The starting design was a nanobody of 122 residues, set against a DUF4262 domain-containing protein from Sphingomonadaceae. Every structure and outcome here was computed, and no binding measurement was involved.

Target sequence: MRSMPVSALYTIGNARLGLPELLIIGNFAPPLMASVLNEVGRRMRQADQVPDRDIDIGGAFPIRPRLAGATSRSACTNQVGRFLGHEEYAVVQLLLPDPMGLYPGEAGCDPRYDVPRP

Starting nanobody: QVQLVESGGGLVQPGGSLRLSCAASGFTISDYIMGWYRQAPGKQRELVARFLSPSRTGYADSVKGRFTISGDNAKNTVYLQMNSLKPEDTAVYYCNADRSRYDDDGDGADYWGQGTQVTVSS

A model of the two together, with the target as the first chain:
């Protein structure tokens, strides 16, 4: 069994706009994670729409949004609930593809990219 | 009505070449991540190659340098050029079209072809 680093980076504040908070899980370079969150967040706020399809920000394959389950709020984004004072917000996980274009959960995905999907 | 129809499989000697075609109807291939998978007897289906655009492709390590995936938007068709074929490339090859949907699984692979047999044997 491979030990998965429990690293996550997420946004705080989109929920006040009626939009989901964005979440990346994985041991990726912090500048990469921040850049993806910021660019997708900017597009989401401009469009005033939840990301619901592959998002092409210029990488080899698109970023894939996934609506996160209820447990992700307590496990991955707990500072959002503290900021808001409640747990009534959605989280969209942004899945980063491996070099072959495989996403977390797909058979054969590179273990470095095959992160949890709470 | 969506269809993916594979063709171009057959029997070939080691070191030979084949070109597989996947003709799509009912959707536009440029809207999907297109791919080729294969399944050898007694083994699980595995990804061979993925194609989003000519500069955005991915390959399994076992085929890198020997196989080339490409697309022709005018014909709505994806190809797999297979060179330097080996006995271990023997499998049924399946075309796949993958598009993210707003659901919690992100399963991807929305459409599959029926497959075309490739046999590499002397």
């Amino acid at each position: 069994m491979r030990s998965m680093p429990v690293s996550a980076l997420y946004t705080i504040g989109n929920a006040r706009l009626g939009l989901p908070e964005l979440l990346i899980i994985g041991n990726f370079a912090p500048p990469l994670m921040a850049s993806v969150l910021n660019e997708v967040g900017r597009r989401m706020r401009q469009a005033d729409q939840v990301p619901d399809r592959d998002i092409d920000i210029g990488g080899a394959f698109p970023i894939r949004p996934r609506l996160a389950g209820a447990t992700s709020r307590s496990a991955c984004t707990n500072q959002v609930g503290r900021f808001l004072g409640h747990e009534e917000y959605a989280v969209v996980q942004l899945l980063l593809p491996d070099p072959m274009g495989l996403y977390p959960g797909e058979a054969g995905c590179d273990p470095r990219y095959d992160v949890p999907r709470p | 009505q969506v269809q993916l129809v594979e063709s171009g499989g057959g029997l070939v000697q080691p070191g030979g070449s084949l070109r597989l075609s996947c003709a799509a109807s009912g959707f536009t291939i440029s809207d999907y991540i297109m791919g080729w998978y294969r399944q050898a007897p007694g083994k699980q289906r595995e990804l061979v190659a993925r194609f989003l655009s000519p500069s955005r492709t991915g390959y399994a390590d076992s085929v890198k340098g020997r196989f080339t995936i490409s697309g022709d938007n005018a014909k709505n068709t994806v190809y797999l050029q297979m060179n330097s074929l080996k006995p271990e490339d023997t499998a049924v090859y399946y075309c796949n079209a993958d598009r993210s949907r707003y659901d919690d699984d992100g399963d991807g692979a929305d459409y599959w072809g029926q497959g075309t047999q490739v046999t590499v044997s002397s």

Residues are numbered sequentially along each chain, without an antibody numbering scheme. The nanobody sat on a surface made mostly of loops. Its Ile33 (CDR1) and its Arg50 and Leu52 (CDR2) gathered around target Phe61, while framework Leu47 lay against target Met100 and Leu102. The binder's Arg50, Arg56 and Asp98 formed salt bridges with the target's Glu106, Asp56 and Arg64, respectively. From CDR3, Tyr102 reached target Val50, Asp52 and Leu67.

The first step changed the binder's Asp103 to Asn, at a CDR3 position that only grazed target Leu67. Predicted affinity held level. Asn grazed the same leucine, and neighboring Tyr102 lost its backbone hydrogen bond with target Asp52. Neither that bond nor the charge seemed to matter much, and the starting design remained the incumbent, the best so far and the base for the next mutation.

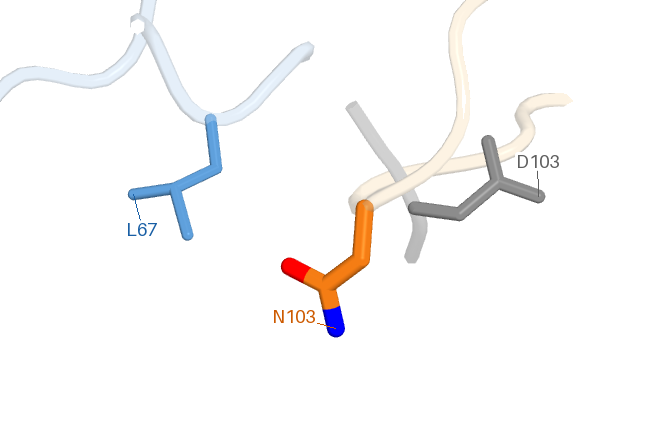
Asp103 to Asn beside target Leu67, with the old side chain gray, the new one orange and target residues blue. Throughout, dashed lines are the polar contacts of just the one model drawn; the text follows the consensus of the predictions, so the two can differ.

Next came Arg50 to His in CDR2. The arginine had rested on target Phe61 and Gly101, hydrogen-bonded to the Gly101 backbone and paired with target Glu106, despite the like charge of target Arg64 nearby. The variant ranked far worse and was dropped. It could not be placed reliably on the target. Histidine is shorter and mostly uncharged, so it probably could not replace the arginine's polar links.

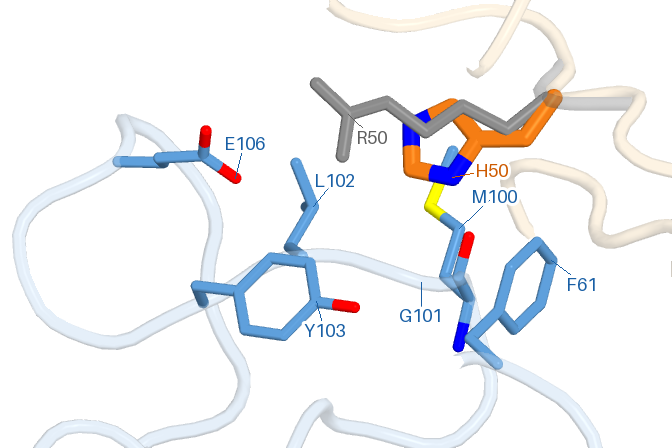
Arg50 to His, laid onto the incumbent's pose near target Phe61, Gly101 and Glu106.

The binder's Arg56, also in CDR2, was changed to Ile. Besides its salt bridge with target Asp56, it had hydrogen-bonded to the backbone of target Gly59 and Ala60 and leaned on that alanine. Predicted affinity fell sharply, and the mutation was not kept. No dependable pose emerged, plausibly because a hydrocarbon side chain offers nothing to a carboxylate or to backbone carbonyls.

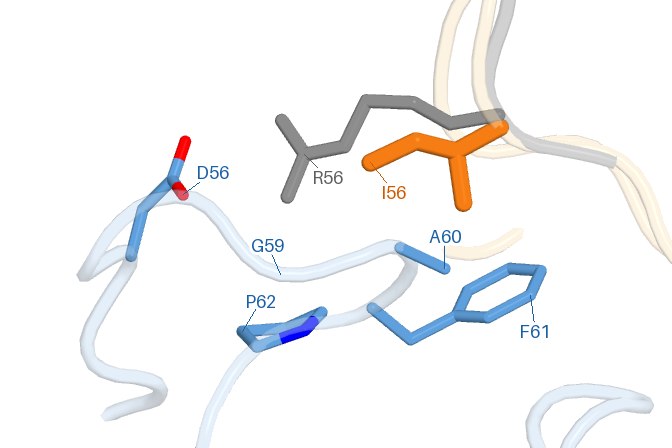
Arg56 to Ile, superimposed on the incumbent's pose by target Asp56, Gly59 and Ala60.

The following step combined Arg56 to Asp with Asp103 to Ser, replacing the binder's partner for target Asp56 and its light contact with target Leu67. This design was expected to be a much weaker binder and was set aside. Its placement too was uncertain. The mutations were not separated, but the earlier steps pointed to position 56, where an acid would face the target's own.

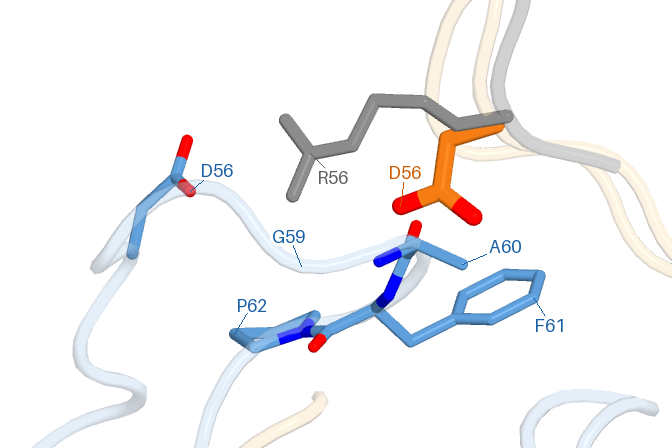
Arg56 to Asp, overlaid on the incumbent's pose near target Asp56, Gly59 and Ala60.

In CDR2, Leu52 to Phe altered a side chain that had touched only target Phe61. The modelled interaction got stronger, and the variant became the incumbent. Phe52 covered target Asp56 and Pro62 as well as Phe61, and its broad ring probably filled this patch better. Contacts also shifted elsewhere. The binder's Tyr102 traded its backbone hydrogen bond with target Asp52 for one with target Leu67, its Asp105 gained a salt bridge with target Arg66, and its Arg56 lost the bond to the backbone of target Ala60.

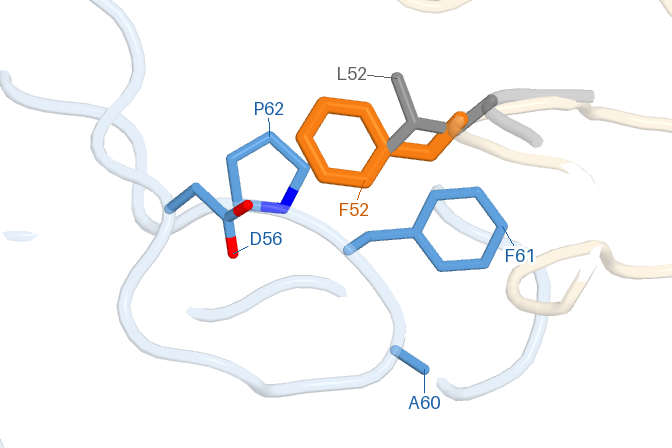
Leu52 to Phe among target Asp56, Phe61 and Pro62.

Two CDR2 mutations were then made together, Pro54 to Glu and Tyr59 to His. The proline had no lasting contact with the target, and the tyrosine only brushed target Met100. The pair ranked better, and both were carried forward. Glu54 likewise stayed clear of the target and His59 brushed the same methionine, so the contacts did not explain the gain, and neither mutation could be credited alone.

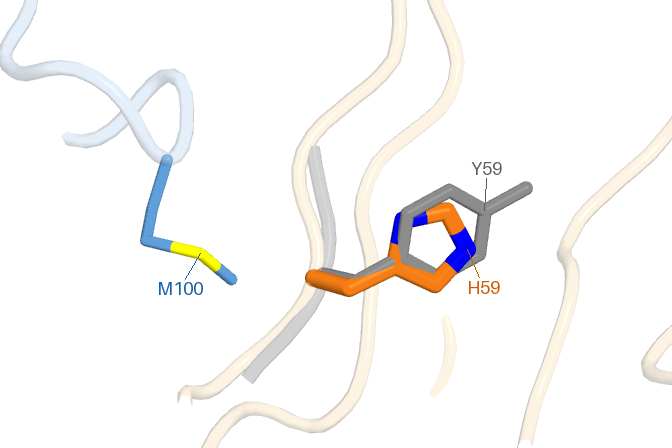
Tyr59 to His next to target Met100.

Asp98 to Asn followed, in CDR3. The aspartate had formed a salt bridge with target Arg64 while lying close to the like charge of target Glu106. Predicted affinity rose, making this the new incumbent. Asn98 hydrogen-bonded to both of those residues. An amide can donate and accept hydrogen bonds, so it probably suited a spot between opposite charges better than an acid that attracted one and repelled the other.

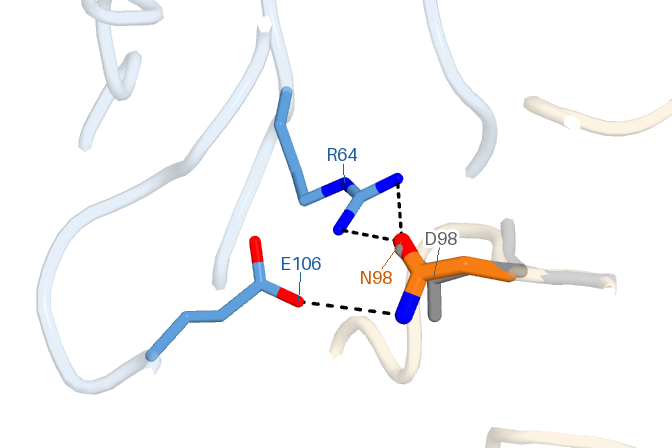
Asp98 to Asn with target Arg64 and Glu106.

The next step paired Ile33 to Leu in CDR1 with Ser100 to Thr in CDR3. Ile33 had lain against target Phe61, Pro62 and Tyr103. Ser100 touched target Arg53 and Arg64, and hydrogen-bonded through its own backbone to target Asp54 and also to the backbone of target Pro65. The ranking hardly moved, and the incumbent stayed. Leu33 lost Phe61, while Thr100 kept the serine's contacts and added packing on Asp54. Either both conservative swaps were tolerated or their effects cancelled.

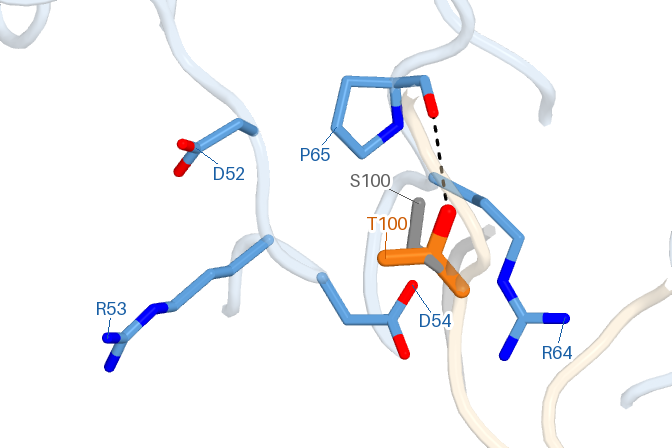
Ser100 to Thr near target Arg53, Asp54, Arg64 and Pro65.

Tyr102 to Phe removed a hydroxyl from CDR3. By then the tyrosine nestled among target Val50, Asp52, Pro65, Arg66, Leu67 and Val92, sharing a backbone hydrogen bond with Leu67. The modelled interaction was essentially unchanged, and Tyr was retained. Phe reproduced all these contacts, suggesting that the ring and backbone did the work in this largely nonpolar site.

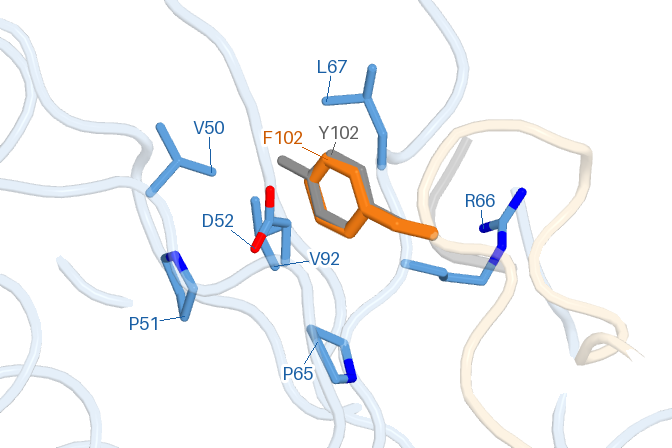
Tyr102 to Phe surrounded by target Val50, Asp52, Pro65, Arg66, Leu67 and Val92.

The binder's Asp103 to Asn was tried again, now in an incumbent whose aspartate rested against target Leu67. The variant ranked about the same and was not adopted. Asn103 made no persistent contact, so the packing on that leucine appeared to be worth little.

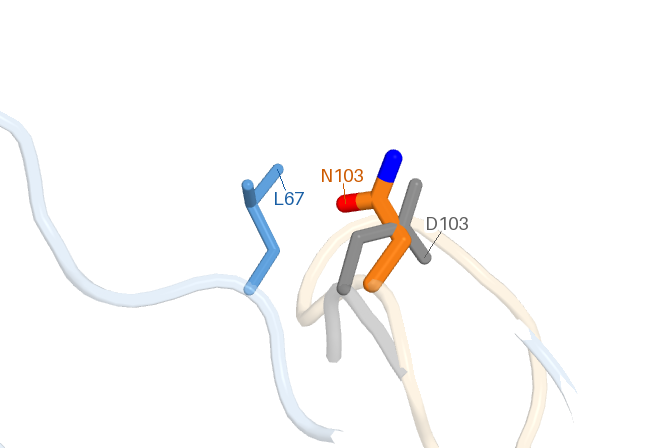
Asp103 to Asn near target Leu67 in the updated design.

Asp103 to Gly then took away the side chain that had leaned on target Leu67. Predicted affinity neither rose nor fell appreciably, leaving the incumbent in place. Glycine had no stable contact with the target, which supported the view that this side chain was dispensable.

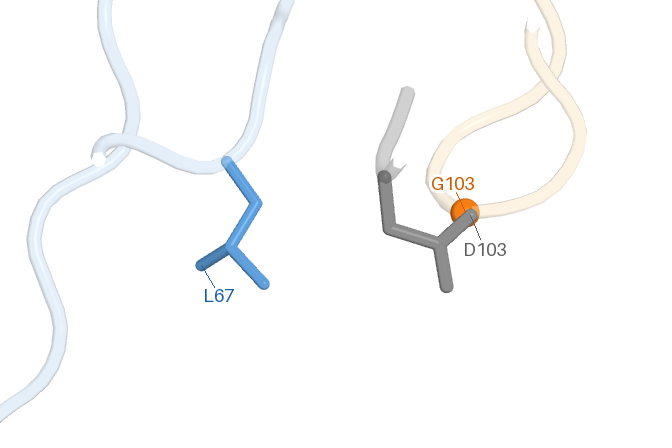
Asp103 to Gly beside target Leu67.

Further along CDR3, Asp104 to Thr and Asp107 to Ser replaced two acids that had no regular partner on the target. The result was expected to bind about as well as the incumbent, and neither mutation was kept. The new residues also stayed away from the target, so these charges probably lay outside the working interface.

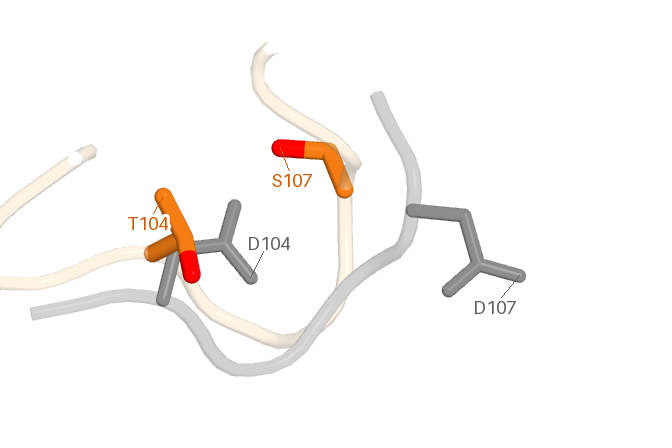
Asp104 to Thr and Asp107 to Ser, with no target residue near enough to draw.

His59 to Tyr, a return to the starting residue, was combined with Asp104 to Thr. The binder's histidine had skimmed target Met100, and its aspartate had no consistent contact. The ranking stayed much as it was, and so did the incumbent. Tyr59 skimmed Met100 in turn, and Thr104 just reached target Arg66. This hinted that the earlier paired gain owed more to Glu54 than to His59, although Glu54 was never tested alone.

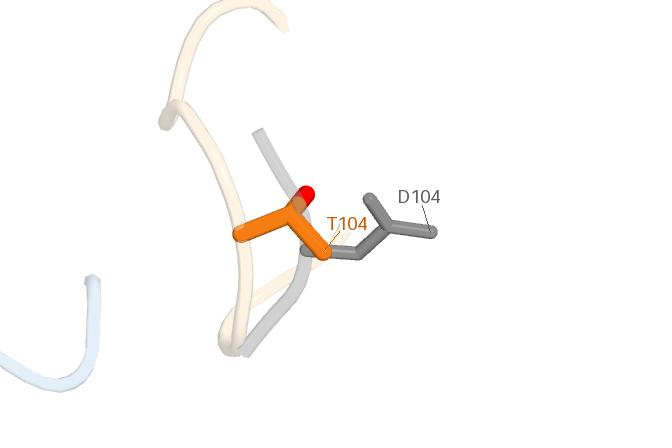
Asp104 to Thr, with no target residue within drawing range.

His59 to Arg put a long, positive side chain where the binder had only glanced off target Met100. There was no real change in the modelled interaction, and His was retained. Arginine made the same faint contact. With Tyr, His and Arg behaving alike, the position seemed too peripheral to discriminate among them.

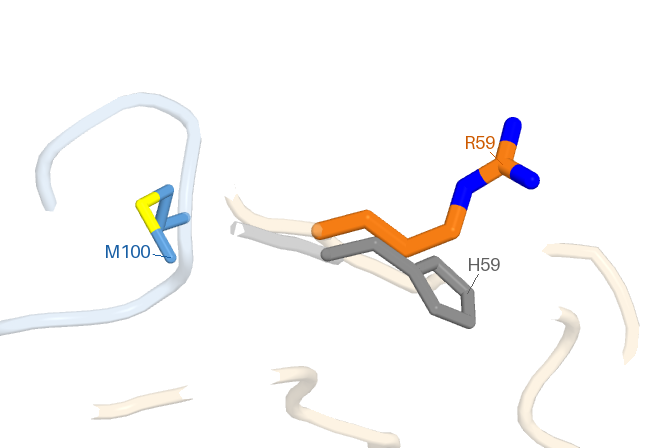
His59 to Arg next to target Met100.

Ser100 to Gly stripped the side chain from the CDR3 residue that touched target Arg53 and Arg64 and hydrogen-bonded with target Asp54 and Pro65. Predicted affinity stayed about level, and the incumbent stood. Gly100 kept only its backbone bond to Asp54. That bond was shared by Ser, Thr and Gly, so the main chain may have mattered more here than the side chain.

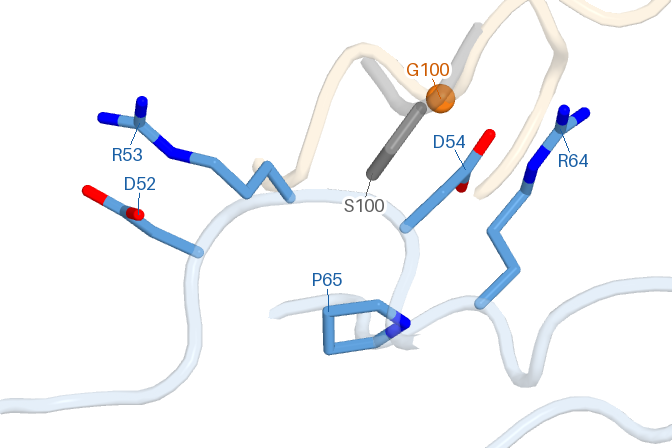
Ser100 to Gly near target Arg53, Asp54, Arg64 and Pro65.

Ile33 to Met was then made along with Arg56 to Lys. The binder's isoleucine had sat on target Phe61, Pro62 and Tyr103, and its arginine had engaged target Asp56, Ala60 and the Gly59 backbone. The design ranked worse and was discarded. Met33 kept the old contacts and added target Gly101, on which the binder's Arg50 no longer packed. Lys56 preserved the salt bridge, the backbone bond and the Ala60 contact, and also packed on target Asp56. Methionine may have crowded Arg50, or lysine may have held less firmly than arginine's flat guanidinium group, but the step could not distinguish these causes.

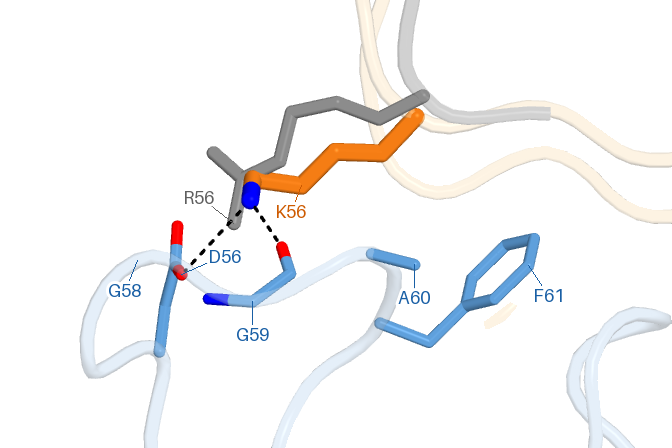
Arg56 to Lys by target Asp56, Gly59 and Ala60.

Phe52 to Asp exchanged the CDR2 ring that had covered target Asp56, Phe61 and Pro62 for a small acid. The modelled interaction got much weaker, and Phe stayed. The binder's Asp52 still touched Phe61 and Pro62 but no longer target Asp56. Elsewhere, its Ser100 lost the backbone bond to target Asp54, and its Asp107 gained a salt bridge with target Arg117. A charge on a nonpolar patch, near another acid, was probably costly, consistent with the order of Phe over Leu over Asp.

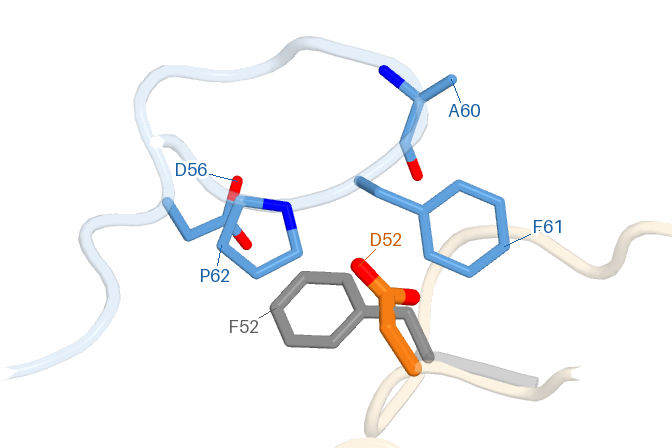
Phe52 to Asp among target Asp56, Phe61 and Pro62.

The best design overall carried Leu52 to Phe, Pro54 to Glu, Tyr59 to His and Asp98 to Asn. It ranked far better than the start, and its interface was predicted with confidence.

Final nanobody: QVQLVESGGGLVQPGGSLRLSCAASGFTISDYIMGWYRQAPGKQRELVARFFSESRTGHADSVKGRFTISGDNAKNTVYLQMNSLKPEDTAVYYCNANRSRYDDDGDGADYWGQGTQVTVSS

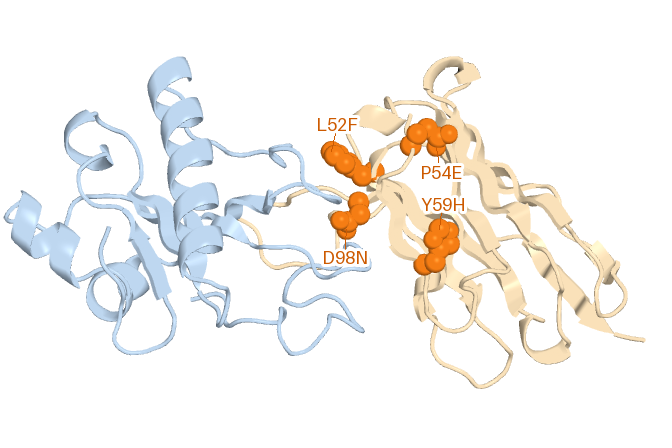
The final complex, with the target pale blue, the binder pale orange and the side chains that differ from the start as orange spheres.

The predictions favored a binder that surrounded target Phe61 and Pro62 with nonpolar side chains, including an aromatic ring at position 52 and Ile, or perhaps Leu, at 33. They favored arginine at binder positions 50 and 56, reaching target Glu106 and Asp56 and the backbone beside them, and a neutral amide at 98 between target Arg64 and Glu106. Either Tyr or Phe at 102 served the site around target Val50, Leu67 and Val92. Binder Leu47 on target Met100 and Leu102, and binder Asp105 on target Arg66, also contributed contacts but were never varied. Glu54 came with a predicted gain that remained unexplained, while binder positions 59, 100, 103, 104 and 107 tolerated the alternatives tried. The predictions argued against histidine at 50, a nonpolar or acidic residue at 56, an acid at 52 or 98, and the combination of Met33 with Lys56.